Scientist: The target is a polymer-forming cytoskeletal family protein from Bacteriovoracales, and the binder is a nanobody.
Target sequence: MAEYIEIKQQEFSFFGKGSSITGKFNLRGTTRLSSSVEGELTMTDSSDLTIETEGQFLGTINCHNVEIHGRFSGKINATGKVTIFPSAFVKGELIARSINIGPGASVNINGHTLEK
Starting nanobody: EVQLQASGGGLVQPGGSLRLSCAASGISNRFVIYSWYRQAPGKQREVVATIYNERDTDYQDSVEGRFTISRDMAKNTVYLQMNSLKPEDTAVYFCNAEDFLRGGEDYWGQGTQVTVSS

The predicted pose of the binder on its target:
Amino acid sequence: MAEYIEIKQQEFSFFGKGSSITGKFNLRGTTRLSSSVEGELTMTDSSDLTIETEGQFLGTINCHNVEIHGRFSGKINATGKVTIFPSAFVKGELIARSINIGPGASVNINGHTLEK
Amino acid sequence: EVQLQASGGGLVQPGGSLRLSCAASGISNRFVIYSWYRQAPGKQREVVATIYNERDTDYQDSVEGRFTISRDMAKNTVYLQMNSLKPEDTAVYFCNAEDFLRGGEDYWGQGTQVTVSS
Repeated sequence: MAEYIEIKQQEFSFFGKGSSITGKFNLRGTTRLSSSVEGELTMTDSSDLTIETEGQFLGTINCHNVEIHGRFSGKINATGKVTIFPSAFVKGELIARSINIGPGASVNINGHTLEK
Repeated sequence: EVQLQASGGGLVQPGGSLRLSCAASGISNRFVIYSWYRQAPGKQREVVATIYNERDTDYQDSVEGRFTISRDMAKNTVYLQMNSLKPEDTAVYFCNAEDFLRGGEDYWGQGTQVTVSS
């Protein structure tokens, strides 16, 4: 009898490169942005959000955790961790439980950390 | 060709109000960050207010509560409503557009003079 591997379905969003999208987004599941997005993005669960190296976001993000490898300008309201990687350009206001900034990142922010 | 036309400056008494306008042409009304800067004689140009989209804004501490940046998407025009003006607000005001999709290229308008004095 052939052996098989059970694969569980996962919620996932991927915004591929080359696209420019505007709007108000309410998303669930692990989300990765490699496109240019303007607007308001709300993660309706605690899934991780990633702005990939080629991704760009202009506007408001409401999330739990976010990793930023690309470009962000605007406001982030995070209930968890914001991680800014060396490749990132970030401008605006960040509210999070913790904010980690990698060496080499281009950052011009007002950061506010929540009490633990 | 990107063009930013700033207007609305003038002479006003302390406590008065002015509204500056910056009409943008040759640039998208999406993925563009607008800012108002000001420069007083002998001082460096400084950012006064920034609007990241229709609603997300940021202000210099000295003007917060007195100035409001806004935009009209249909007219591709950015406004700065300046209330409770003080002599220290006297400066040449410049609008700036940053094209977010082109790696943040900056475009500048001509200045408009604001003078606050008795």
All structures and binding effects discussed here come from computation; none has been measured at the bench. The first step is V32L/L101T, one swap in the first CDR loop and one in the third. What happens?

Colleague: The predicted effect is strongly negative, so the starting sequence stays the working design. Val32 only grazes the target's Leu58, and Leu101 lightly touches Ser20, Ser36 and Gln56. With both swaps, the model no longer finds a trustworthy placement. Such light contacts don't explain so large a loss, and the pair can't be separated.

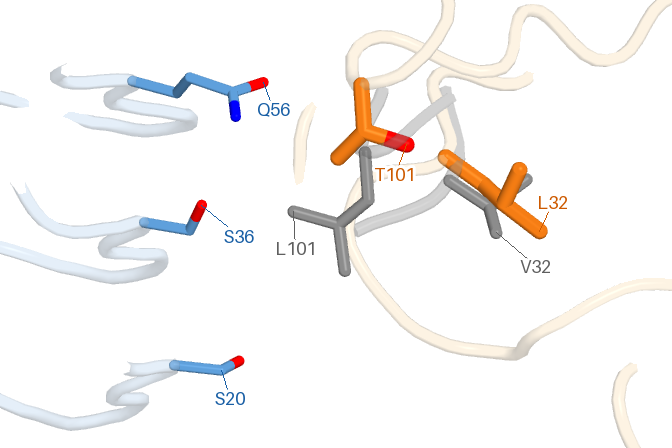
Close-up of V32L/L101T, with the old side chains gray, the new ones orange, and target residues Ser20, Ser36 and Gln56 blue. In every panel, a dashed line is a polar contact in that particular model; the text follows the consensus of the predictions, so the two can differ.

Scientist: Next is a single swap in the third CDR, E98I. How does it fare?

Colleague: It is predicted to destabilize the complex severely, and the working design is unchanged. Glu98 forms a salt bridge with the target's Lys91. Isoleucine has no charge to offer that lysine, which probably accounts for much of the damage. No reliable pose remains to show where the new side chain would go.

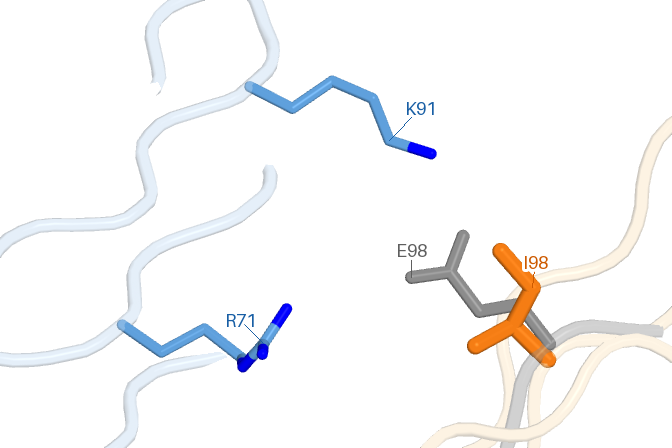
Close-up of E98I, laid onto the earlier design's pose, with target residues Arg71 and Lys91.

Scientist: The third step is F31Y/I33L, both in the first CDR. Does the interface change?

Colleague: The contacts shift, but the predicted effect is neutral, and the working design is kept. Phe31 lies against the target's Ser20, Thr22, Ser36, Val37 and Glu38, while its backbone hydrogen-bonds to Glu38. Tyr31 keeps that bond and most of the packing, and adds hydrogen bonds to Ile21 and Thr22. Leu33 still covers Leu58 and reaches Ser73. Elsewhere, Asp56 loses one of its hydrogen bonds to Thr60 and Phe100 loses Phe72, though Phe100's backbone gains a bond to Gln56. The gains and losses may roughly cancel.

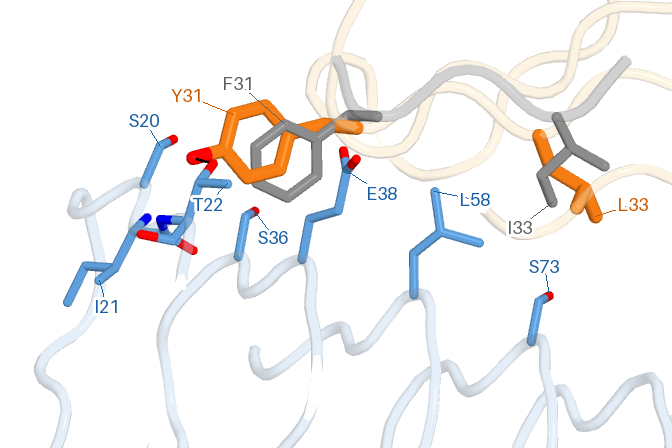
Close-up of F31Y/I33L, with target residues Ser20, Ile21, Thr22, Ser36, Glu38, Leu58 and Ser73.

Scientist: Now I33R/F100Y, which joins a first-CDR swap to one in the third. What is the outcome?

Colleague: A large negative predicted effect; the working design stands. Ile33 rests on Leu58, and Phe100 fills a largely greasy patch formed by Gln56, Phe57, Leu58, Arg71, Phe72 and Ser73. A charged arginine beside Leu58 and a hydroxyl among those side chains both look like poor matches. The model gives no dependable pose, so the blame can't be divided.

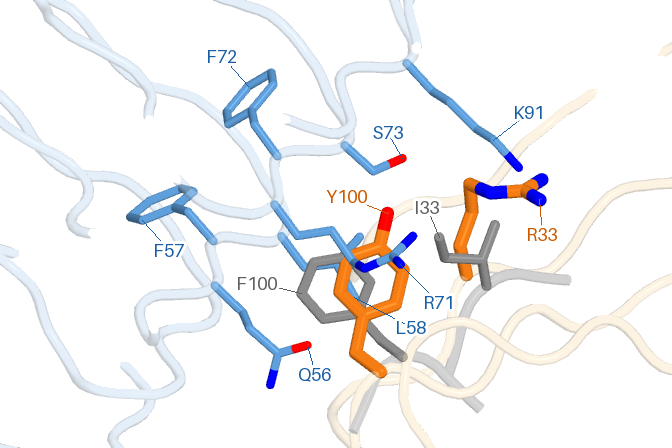
Close-up of I33R/F100Y, with target residues Gln56, Phe57, Leu58, Arg71, Phe72, Ser73 and Lys91.

Scientist: F100Y returns in the next step, this time with E98R. Is the result any different?

Colleague: No, this pair is also predicted to destabilize the complex strongly, and it isn't carried forward. Glu98's salt bridge to Lys91 is replaced by an arginine, whose positive charge should repel that lysine. Phe100 again gives up its place for tyrosine. The binding pose is lost once more, and the share owed to each swap stays open.

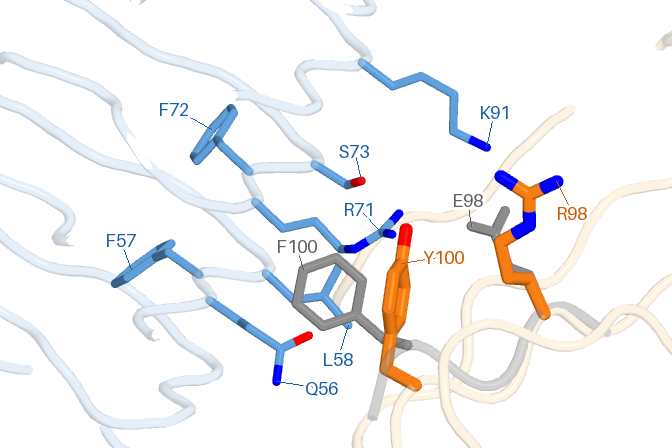
Close-up of E98R/F100Y, laid onto the earlier design's pose, with target residues Gln56, Phe57, Leu58, Arg71, Phe72, Ser73 and Lys91.

Scientist: Position 101 comes up alone in L101Y. What does a large aromatic do there?

Colleague: The predicted effect is plainly negative, so leucine remains in the working design. Leu101 makes only slight contact with Ser20, Ser36 and Gln56. Tyrosine is much bulkier and may not fit, but without a credible pose that is only a guess.

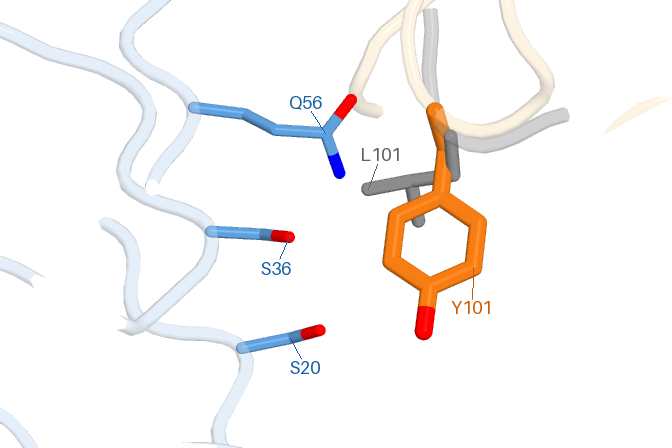
Close-up of L101Y, with target residues Ser20, Ser36 and Gln56.

Scientist: Then F100W, which trades one aromatic for a larger one. How does the complex respond?

Colleague: Badly: the swap is predicted to be strongly destabilizing, and the working design keeps Phe100. Phenylalanine already touches six target residues, from Gln56 through Ser73. Tryptophan is also aromatic, so aromaticity alone isn't enough; its extra size is the likely problem. Here the swap stands by itself, so the loss belongs to position 100.

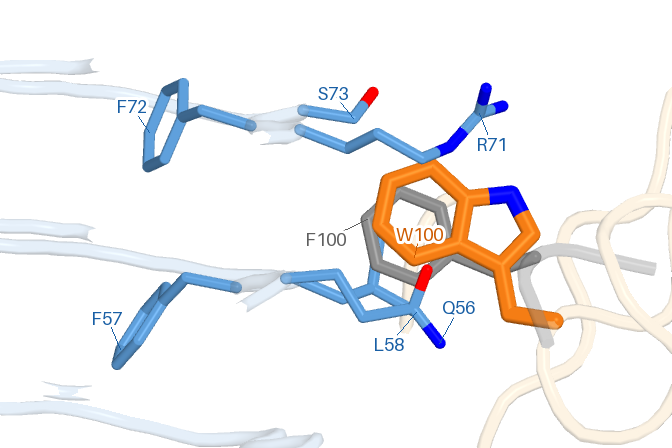
Close-up of F100W, with target residues Gln56, Phe57, Leu58, Arg71, Phe72 and Ser73.

Scientist: Next, L101G/G103T, both in the third CDR. What do the predictions say?

Colleague: The effect is close to zero, and the working design doesn't change. Gly101 keeps only a faint touch on Gln56, and Thr103 brushes Arg71 much as Gly103 does. The binder's Glu54 also ends up near the target's Glu38, an unhelpful pairing of like charges. Little contact is at stake at either swapped position, which fits the small effect.

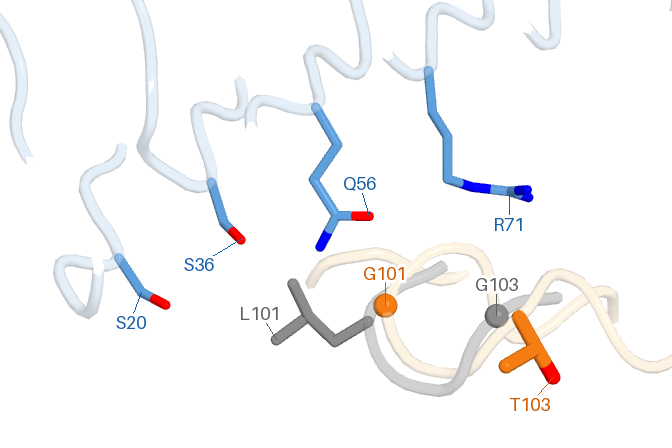
Close-up of L101G/G103T, with target residues Ser20, Ser36, Gln56 and Arg71.

Scientist: The next step moves to the second CDR with N53T/R55T. Does it help or hurt?

Colleague: The predicted effect is positive, and N53T/R55T becomes the working design. Asn53 skims several residues between Glu38 and Thr60, whereas Thr53 settles against Leu58. Arg55 has a salt bridge with Glu40, and Thr55 has no steady contact at all. The better packing at 53 may outweigh that lost charge pair, but the two swaps aren't tested apart.

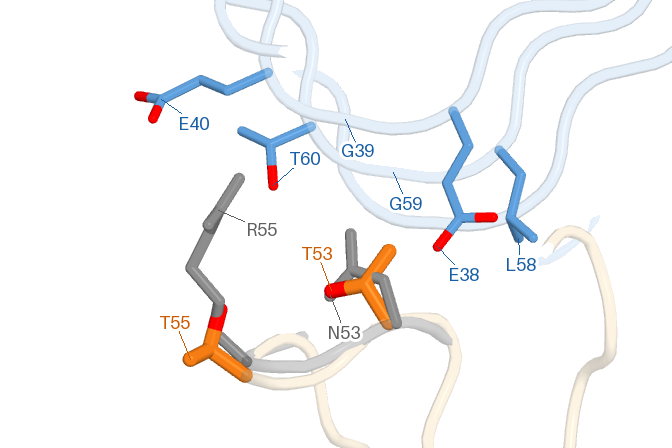
Close-up of N53T/R55T, with target residues Glu38, Gly39, Glu40, Leu58, Gly59 and Thr60.

Scientist: On that new background, L101Y/G103S. What becomes of the third CDR?

Colleague: It is predicted to destabilize the complex strongly, so the working design is retained. Tyr101 does find partners here, with a hydrogen bond to Ser20 and packing on Ser36. Against that, position 103 loses its backbone hydrogen bond to Arg71, and Phe31 no longer packs on Ser20. Those losses point the right way, but they don't fully explain so large a drop.

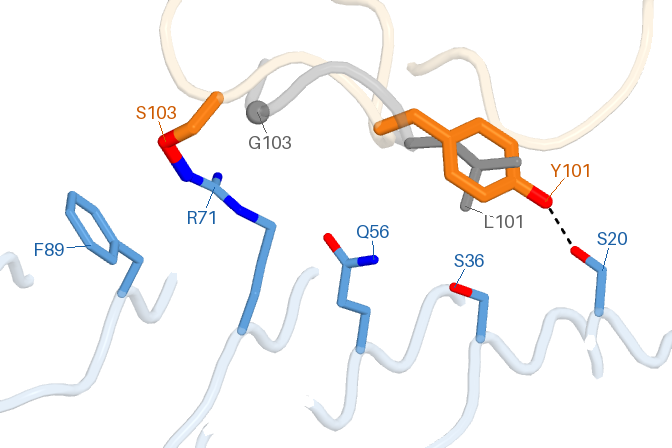
Close-up of L101Y/G103S, with target residues Ser20, Ser36, Gln56, Arg71 and Phe89.

Scientist: Back to the first CDR with F31N/V32K. What is the predicted effect?

Colleague: Strongly negative, and neither swap is kept. Phe31 packs on Ser20, Ser36, Val37 and Glu38, while Val32 just touches Leu58. Asparagine is smaller and polar, so it probably can't replace the ring's broad contact. Lys32 may add to the harm, and with no convincing pose the two can't be told apart.

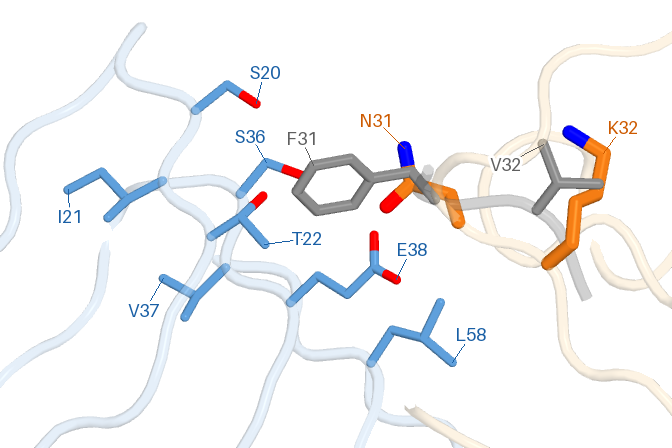
Close-up of F31N/V32K, with target residues Ser20, Ile21, Thr22, Ser36, Val37, Glu38 and Leu58.

Scientist: Now T53G/D58V, in and just beyond the second CDR's tip. Is the complex better or worse off?

Colleague: Better: the pair is predicted to stabilize the complex and enters the working design. Gly53 gives up Thr53's packing on Leu58 and only grazes it and Glu38. Asp58 barely meets Asn110, but Val58 packs on Glu93. Removing a negative charge near that glutamate may help. Nearby, Tyr52 adds packing on Gly92, and Thr57's backbone gains a hydrogen bond to Lys75. Credit still belongs to the pair.

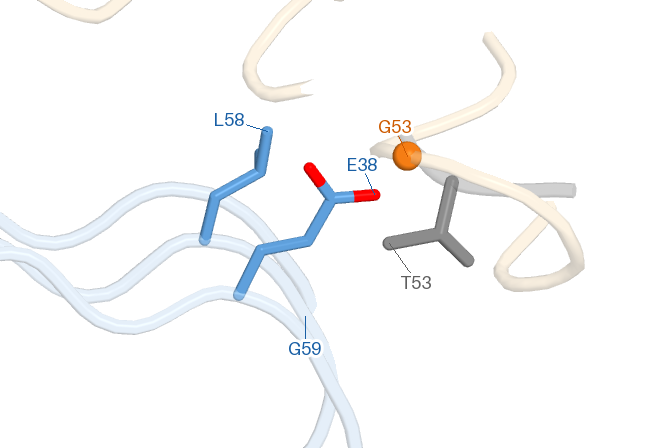
Close-up of the T53G swap from this step, with target residues Glu38, Leu58 and Gly59.

Scientist: Next, D56T alone, also in the second CDR. What does threonine do?

Colleague: It has a large positive predicted effect and joins the working design. Asp56 packs on Gly59 and makes hydrogen bonds to both the backbone and side chain of Thr60. Thr56 keeps all of that and also packs on Gly74 and Lys75. Its small side chain, part polar and part greasy, seems to suit both kinds of contact. Val58 now reaches Lys75, though Tyr52 lets go of Gly92.

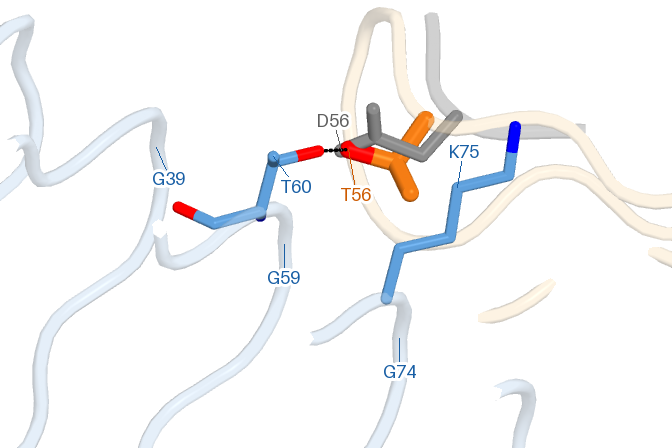
Close-up of D56T, with target residues Gly39, Gly59, Thr60, Gly74 and Lys75.

Scientist: R30S/T56V tests that position again, along with one in the first CDR. What follows?

Colleague: The predicted effect is negative, and the working design holds. Val56 has nearly threonine's shape and keeps the packing on Gly59, Gly74 and Lys75, but it can't make the hydrogen bonds to Thr60. Ser30 also loses Arg30's salt bridge with Glu38 and most of its contact with Thr22. Either loss could matter.

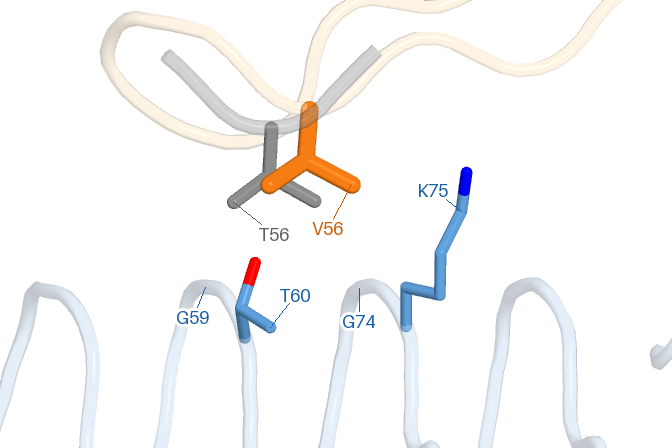
Close-up of the T56V swap from this step, with target residues Gly59, Thr60, Gly74 and Lys75.

Scientist: What about Y52T/G103Q, spanning the second and third CDRs?

Colleague: This pair is predicted to be heavily destabilizing, and the working design is untouched. Tyr52 lies across Leu58, Ser73 and Gly74; the smaller Thr52 holds only Leu58. Gln103 actually gains packing on Arg71, so the lost tyrosine surface is the likelier cause, though not an isolated one.

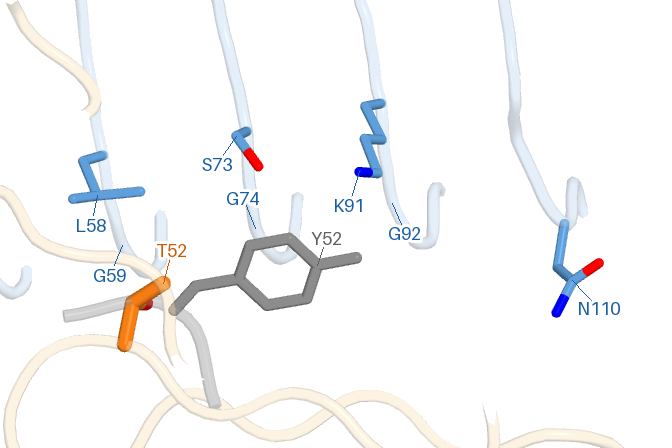
Close-up of the Y52T swap from this step, with target residues Leu58, Gly59, Ser73, Gly74, Lys91, Gly92 and Asn110.

Scientist: And R30N/T56Y?

Colleague: Again the predicted effect is strongly negative, and the pair is dropped. Tyr56 packs on Gly74 and Lys75 and hydrogen-bonds to Glu93, but it loses Gly59 and both bonds to Thr60. Asn30 still packs on Thr22 without the salt bridge to Glu38. Val58 and Thr57 also lose their contacts with Lys75. Tyrosine's size may be what disturbs this edge, though Asn30 could contribute.

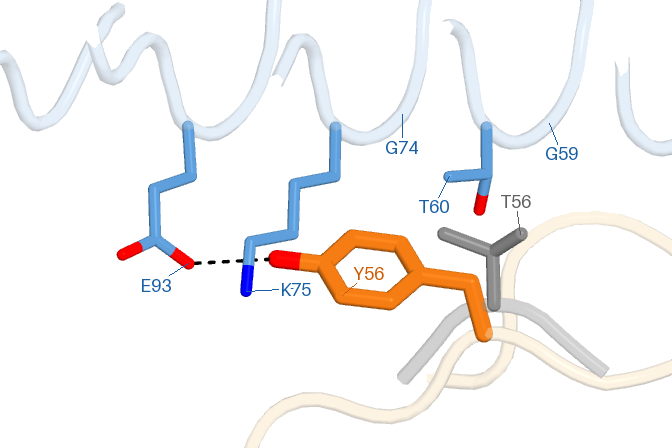
Close-up of the T56Y swap from this step, with target residues Gly59, Thr60, Gly74, Lys75 and Glu93.

Scientist: Which design comes out on top overall?

Colleague: The one carrying N53G, R55T, D56T and D58V relative to the start. It is predicted to bind far better than the starting nanobody, with a confidently modelled interface.
Best design: EVQLQASGGGLVQPGGSLRLSCAASGISNRFVIYSWYRQAPGKQREVVATIYGETTTVYQDSVEGRFTISRDMAKNTVYLQMNSLKPEDTAVYFCNAEDFLRGGEDYWGQGTQVTVSS

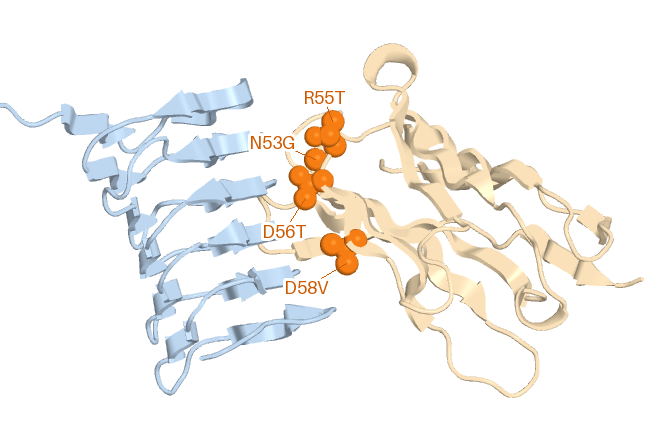
The whole final complex, with the target pale blue, the binder pale orange, and the side chains that differ from the start shown as orange spheres.

Scientist: So what does this target want from a binder?

Colleague: The predictions favor phenylalanine at 100, over the patch from Gln56 to Ser73. Tryptophan fails there alone, and tyrosine fails in both pairs that include it. They also favor an acid at 98 to face Lys91; isoleucine alone is costly, and arginine does badly in a pair.

In the first CDR, an aromatic at 31 and a greasy residue at 33 look right: tyrosine and leucine are tolerated together, while asparagine at 31 and arginine at 33 each appear in failing pairs. Arg30 is worth keeping for Glu38, though its replacements were only tried alongside changes at 56.

In the second CDR, the clearest preference is a small side chain at 56 that can both hydrogen-bond to Thr60 and pack on its neighbors. Threonine does this best; valine and tyrosine fare worse, each with a change at 30. Tyrosine at 52 seems valuable, with the same kind of doubt. Glycine at 53, threonine at 55 and valine at 58 are favored as parts of successful pairs, so the salt bridge to Glu40 appears dispensable in that setting.

At 101, avoid tyrosine. Leucine serves well, and glycine is tolerated alongside a threonine at 103. Overall, the predictions favor keeping the greasy center and its flanking charges, and adjusting the second CDR with small side chains.